Researcher: The target is an acylphosphatase from Pseudomonadota: MAAARFWISGKVQGVWFRASTCERAQELGLRGYARNLADGRVEVLAAGDADALDSLDAWLQHGPPQARVASVRREAAGEDESGPGFTVG

The starting nanobody, numbered sequentially along its chain, is: QVQLQESGGGLVQPGGSLRLSCAASGFTVRNALMSWVRQAPGEGREWVSTITSRRHSTYYADSVKGRFTIARDNVKNTLYLLMDSLKSDDTAVYYCARFDLDRDNEVYWGQGTQVTVSS

Modeller: All structures and binding outcomes here are computed, not measured.

Researcher: The first round swaps the binder's L to S at position 33, Y to R at 59 and L to W at 101. What happens?

Modeller: L33 in CDR1 rests on target D54 and A58, and L101 in CDR3 on D54. Y59 in CDR2 covers target L28, D51, A52 and S55 and hydrogen-bonds to A52's backbone. The set is predicted to be deleterious, so the start remains the running best. No reliable pose emerges. Losing tyrosine's broad contact may matter, though no swap is isolated.

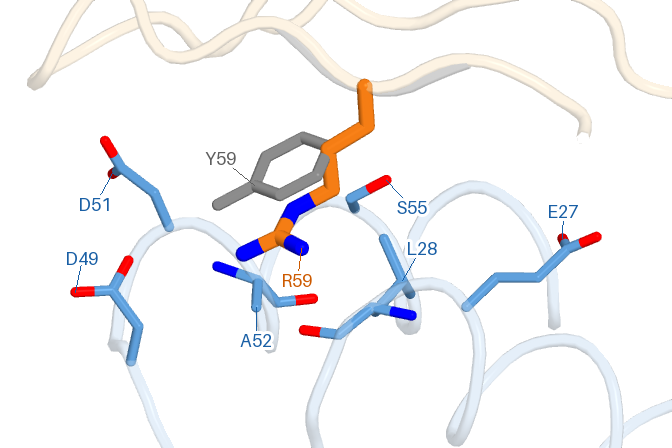
Y to R at position 59 near target L28, D51, A52 and S55, with the old side chain gray, the new orange and target residues blue. Dashes in these pictures mark polar contacts in a single prediction; the text counts only contacts that most of the models share.

Researcher: What about R to N at position 54?

Modeller: This CDR2 arginine lies against target A50 and forms a salt bridge with D54, though near the like charge of R74. Predicted affinity is lower, and the placement is uncertain. Short, neutral asparagine probably gives up more in charge pairing than it saves in repulsion.

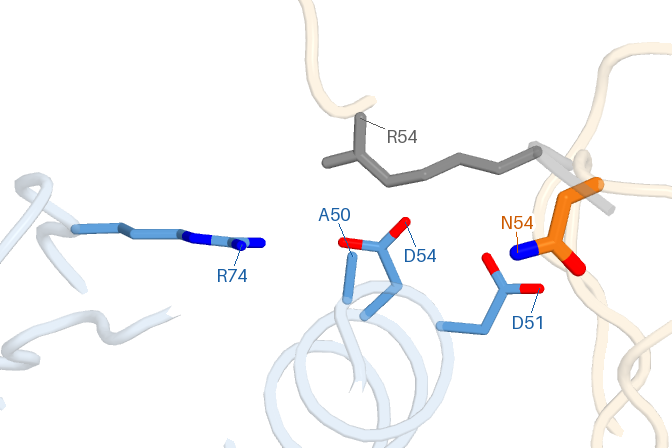
R to N at position 54, with target A50, D51, D54 and R74.

Researcher: And N to L at position 105?

Modeller: N105 in CDR3 touches target Q61 and hydrogen-bonds to the backbone of V72. The swap is predicted to boost binding greatly and gives the new running best. Leucine itself finds no lasting contact. Elsewhere, binder R103 gains a salt bridge with target D57 and a hydrogen bond to V72's backbone, binder Y59 bonds to target D49, and binder F99 leaves target Q61. The benefit may come indirectly, through a rearranged loop.

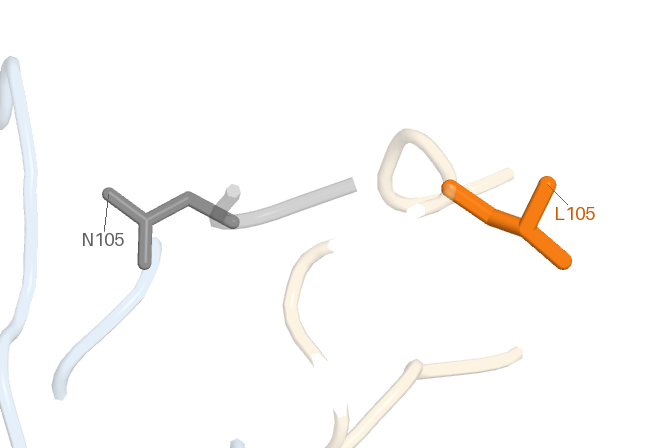
N to L at position 105, with no target residue near enough to draw.

Researcher: Keeping L105, how does H to Y at position 56 fare?

Modeller: H56 in CDR2 only grazes target D51. The variant underperforms badly in silico and has no dependable pose. So faint a contact doesn't explain the drop; perhaps the loop cannot accommodate a larger ring.

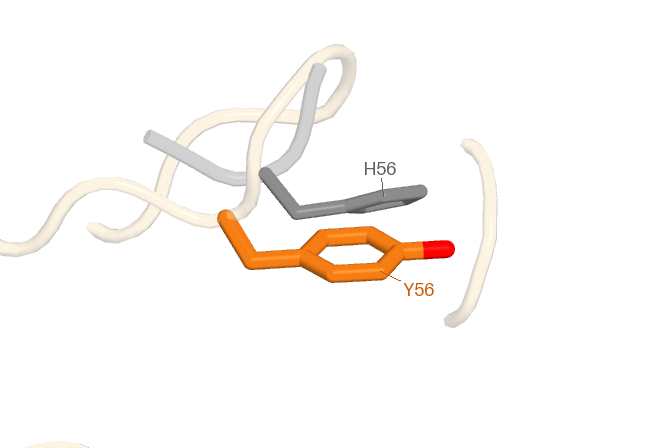
H to Y at position 56, with no target residue within drawing range.

Researcher: Take R to I at position 54, S to R at 57 and D to A at 100.

Modeller: In the running best, binder R54 only skims target A50, D51 and D54, and D100 in CDR3 skims target Q61. S57 in CDR2 sits against target D51 and hydrogen-bonds to it. Predicted affinity is much lower, with no trustworthy pose. Arginine could pair with aspartate but may be too long for serine's place; the other swaps could also contribute.

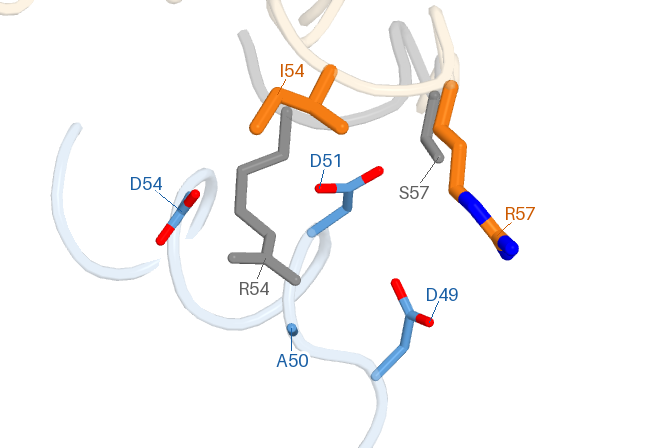
R to I at position 54 and S to R at 57, with target D49, A50, D51 and D54.

Researcher: Within CDR3, what of F to T at position 99, R to P at 103 and E to R at 106?

Modeller: F99 leans on target A58 and H62, R103 holds target D57 and V72, and E106 has no stable partner. The trio is predicted to be beneficial and joins the running best. T99 meets target Q61, P103 brushes target R73 and R74, and R106 stays free. Binder V37 gains target H62, while binder T50 loses target S55, and binder Y59 loses its bond to target D49 and its packing against A52. These contacts don't clearly explain the gain. Proline may stiffen the loop, or removing glutamate may suit this acidic target.

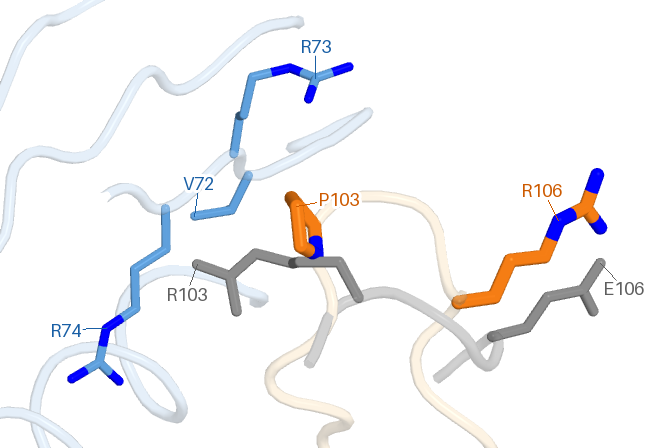
R to P at position 103 and E to R at 106, with target V72, R73 and R74.

Researcher: From there, what about S to I at position 35, T to N at 52 and P to L at 103?

Modeller: S35 in CDR1 lightly touches target A58, as P103 does target R73 and R74. T52 in CDR2 nestles against target D51 with a hydrogen bond. The round is predicted to diminish binding sharply and leaves the pose unresolved. Asparagine can hydrogen-bond too, but its different reach may not suit D51, and isoleucine may crowd the target helix.

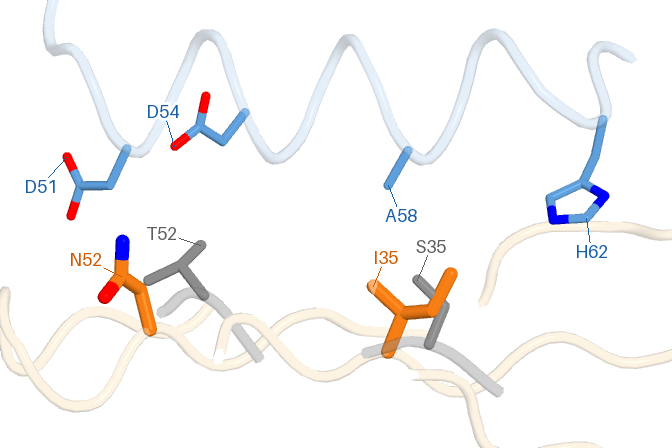
T to N at position 52 and S to I at 35, with target D51, D54, A58 and H62.

Researcher: How about L to R at position 33, S to G at 57 and D to S at 104?

Modeller: L33 lies on target D54 and A58, S57 bonds to target D51, and D104 in CDR3 just reaches target R73. Together the swaps are predicted to be strongly deleterious. No convincing pose results, but glycine lacks serine's hydroxyl, and arginine may fit leucine's place poorly.

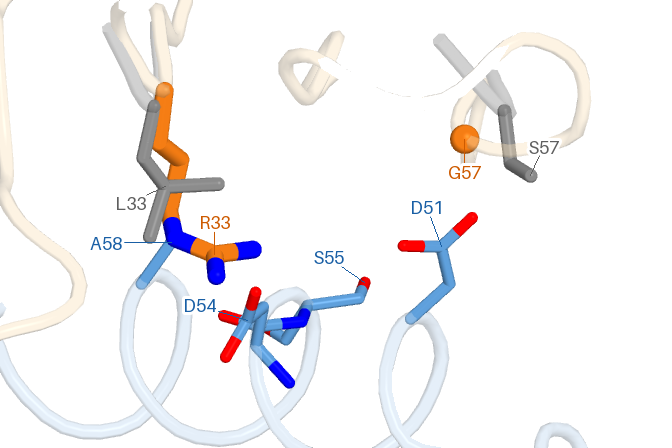
L to R at position 33 and S to G at 57, with target D51, D54, S55 and A58.

Researcher: What does R to Q at position 55 do?

Modeller: R55 in CDR2 forms salt bridges with target D49 and D51. The variant underperforms in silico. Glutamine still lies against D51, and binder R54 gains packing with target D54, but both of position 55's bridges vanish. That suggests the positive charge matters here.

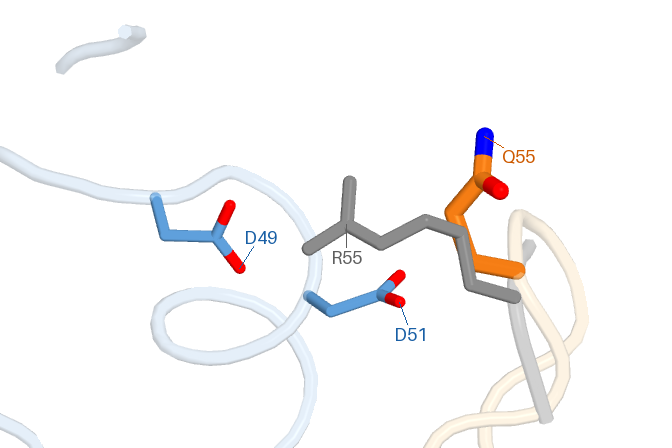
R to Q at position 55, with target D49 and D51.

Researcher: And S to L at position 35 with S to H at 57?

Modeller: S35 has a glancing contact with target A58, and S57 bonds to target D51. Predicted affinity is far lower, without a settled pose. Both sites may need small residues, though their effects can't be separated here.

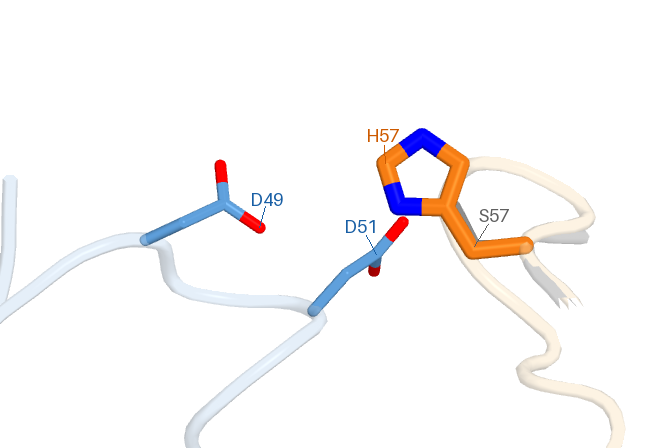
S to H at position 57, with target D49 and D51.

Researcher: Consider T to L at position 99, L to E at 101 and V to N at 107.

Modeller: In CDR3, T99 and V107 both rest on target Q61, while L101 grazes target D57 and R74. This is predicted to diminish binding greatly, and the new contacts are uncertain. Packing around Q61 may suffer, and target D54 and D57 could repel glutamate.

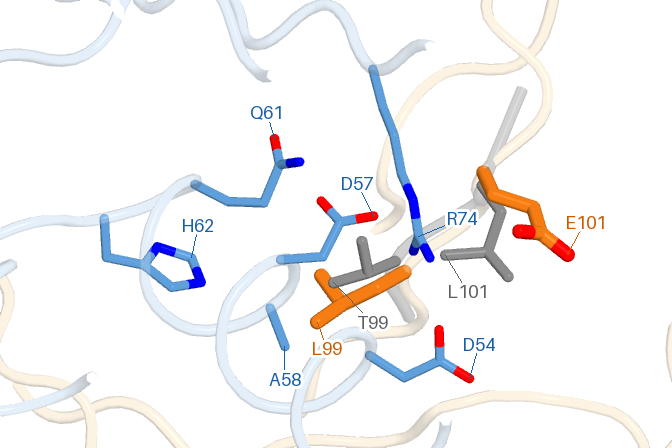
T to L at position 99 and L to E at 101, with target D54, D57, Q61 and R74.

Researcher: What about S to L at position 57 alone?

Modeller: The serine hydrogen-bonds to target D51. Replacing it is predicted to be highly deleterious, with no credible pose. This isolates position 57 and suggests that it needs a small hydrogen-bond donor, consistent with the rounds containing arginine, glycine and histidine there.

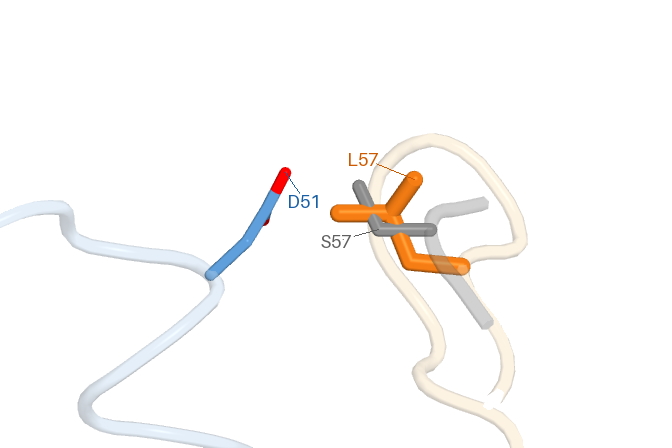
S to L at position 57, with target D51.

Researcher: How do R to L at position 55, T to I at 99 and L to N at 105 fare?

Modeller: R55 pairs with target D49 and D51, T99 contacts target Q61, and L105 has no regular partner. The combination underperforms severely in silico and cannot be placed reliably. Losing arginine's charge is a plausible contributor, given the glutamine result.

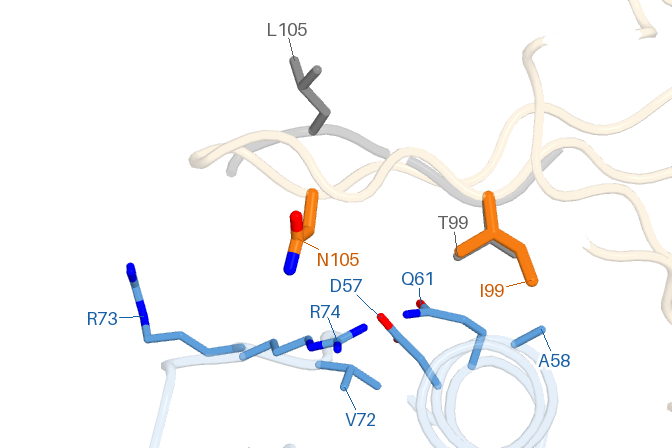
L to N at position 105 and T to I at 99, with target D57, A58, Q61 and V72.

Researcher: And T to I at position 52?

Modeller: T52 touches target D51 and hydrogen-bonds to it. Predicted affinity is much lower, and the pose is unclear. Isoleucine keeps threonine's branching but replaces the hydroxyl with a larger, nonpolar group, probably a poor neighbour for a carboxylate.

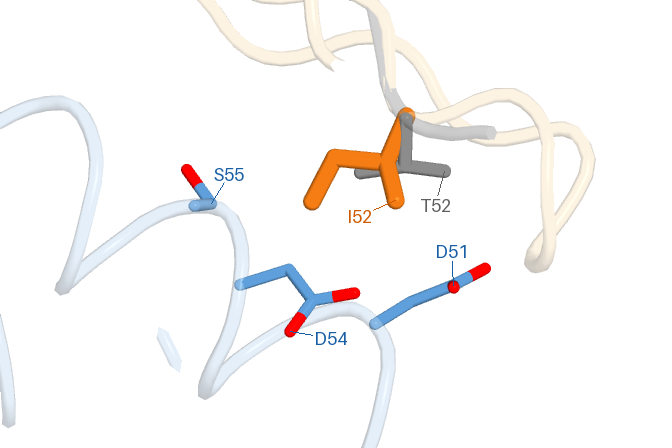
T to I at position 52, with target D51, D54 and S55.

Researcher: What of R to G at position 55, T to G at 99 and D to L at 104?

Modeller: R55 bridges to target D49 and D51, T99 meets target Q61, and D104 brushes target R73. The round is predicted to be very deleterious and yields no firm pose. The glycines remove contacting side chains and may loosen both loops.

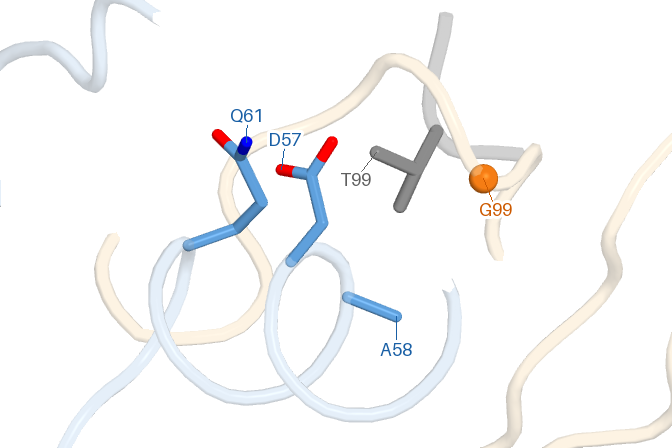
T to G at position 99, with target D57, A58 and Q61.

Researcher: How does T to H at position 52 compare?

Modeller: Threonine's partner is again target D51. Histidine is predicted to diminish binding steeply, leaving the placement in doubt. Polarity alone seems insufficient: taken with isoleucine and asparagine, this points to a compact side chain bearing a hydroxyl.

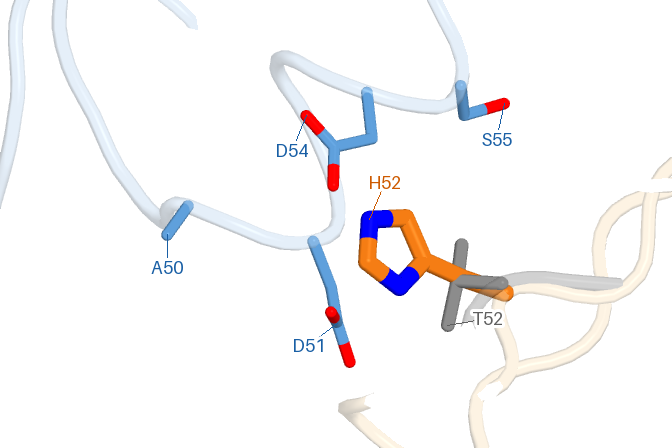
T to H at position 52, with target A50, D51, D54 and S55.

Researcher: Take R to T at position 54, H to N at 56 and T to S at 99.

Modeller: Binder R54 rests on target A50 and pairs with target D54, H56 skims target D51, and T99 contacts target Q61. Predicted affinity is far lower, with no well-defined pose. The lost salt bridge may contribute, as may losing threonine's methyl group at 99.

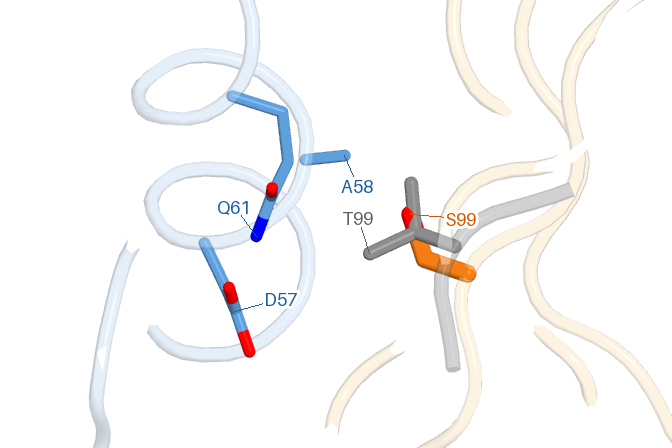
T to S at position 99, with target D57, A58 and Q61.

Researcher: What about H to G at position 56 with L to N at 105?

Modeller: H56 only grazes target D51, and L105 has no persistent contact. The pair outperforms the running best in silico and is kept. G56 still just brushes D51, while N105 hydrogen-bonds to target D57 and V72's backbone and lies against V72. Binder P103 gains a backbone-to-backbone bond with target R74, and binder Y59 regains packing with target A52. Glycine may ease the CDR2 turn, and asparagine, though disfavored earlier, may suit the altered CDR3. Neither can be credited alone.

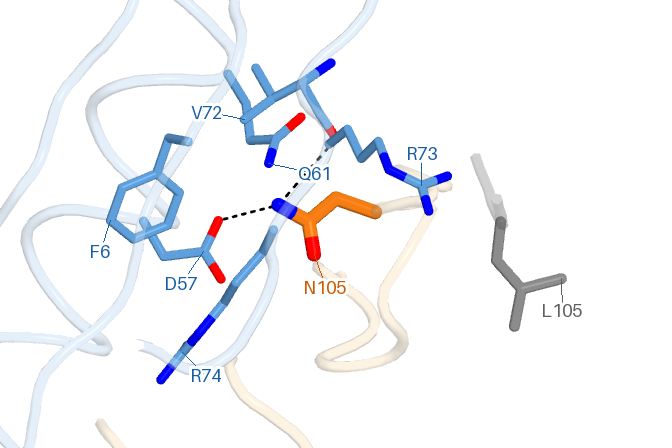
L to N at position 105, with target F6, D57, Q61, V72, R73 and R74.

Researcher: Which design ranks highest overall?

Modeller: The one from that round: QVQLQESGGGLVQPGGSLRLSCAASGFTVRNALMSWVRQAPGEGREWVSTITSRRGSTYYADSVKGRFTIARDNVKNTLYLLMDSLKSDDTAVYYCARTDLDPDNRVYWGQGTQVTVSS

It carries G56, T99, P103 and R106, with position 105 back to asparagine. Its predicted affinity is far higher than the start's, and the modelled interface is moderately confident.

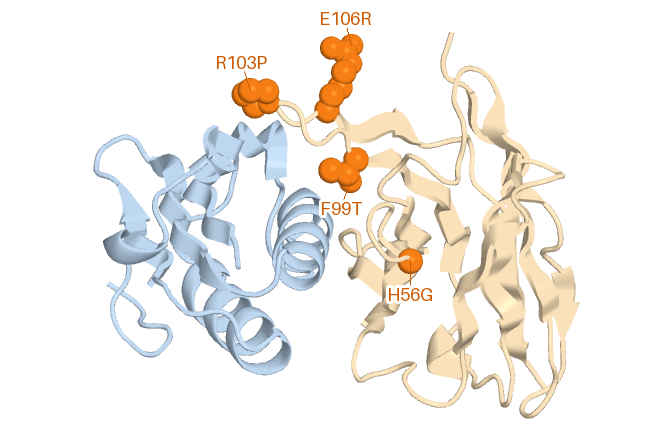
The whole final complex, with the target pale blue, the binder pale orange and side chains differing from the start as orange spheres.

Researcher: What does this target want from a binder?

Modeller: The predictions favor a CDR2 matched to the target's acidic D49, D51 and D54: small hydroxyl side chains at binder positions 52 and 57, and arginines at 54 and 55. Single swaps support all four. The modelled packing also favors binder Y59, L33 and framework W47 against the target's helices, with framework V37, R45 and W109 around target H62.

In CDR3, where the evidence comes mostly from combined swaps, they favor T99 and V107 against target Q61, and P103, D104 and N105 along the target strand from V72 to R74, although the preference at 105 seems to depend on context. They disfavor bulky or nonpolar replacements at binder positions 52 and 57, tyrosine at 56, and losing the positive charge at 54 or 55.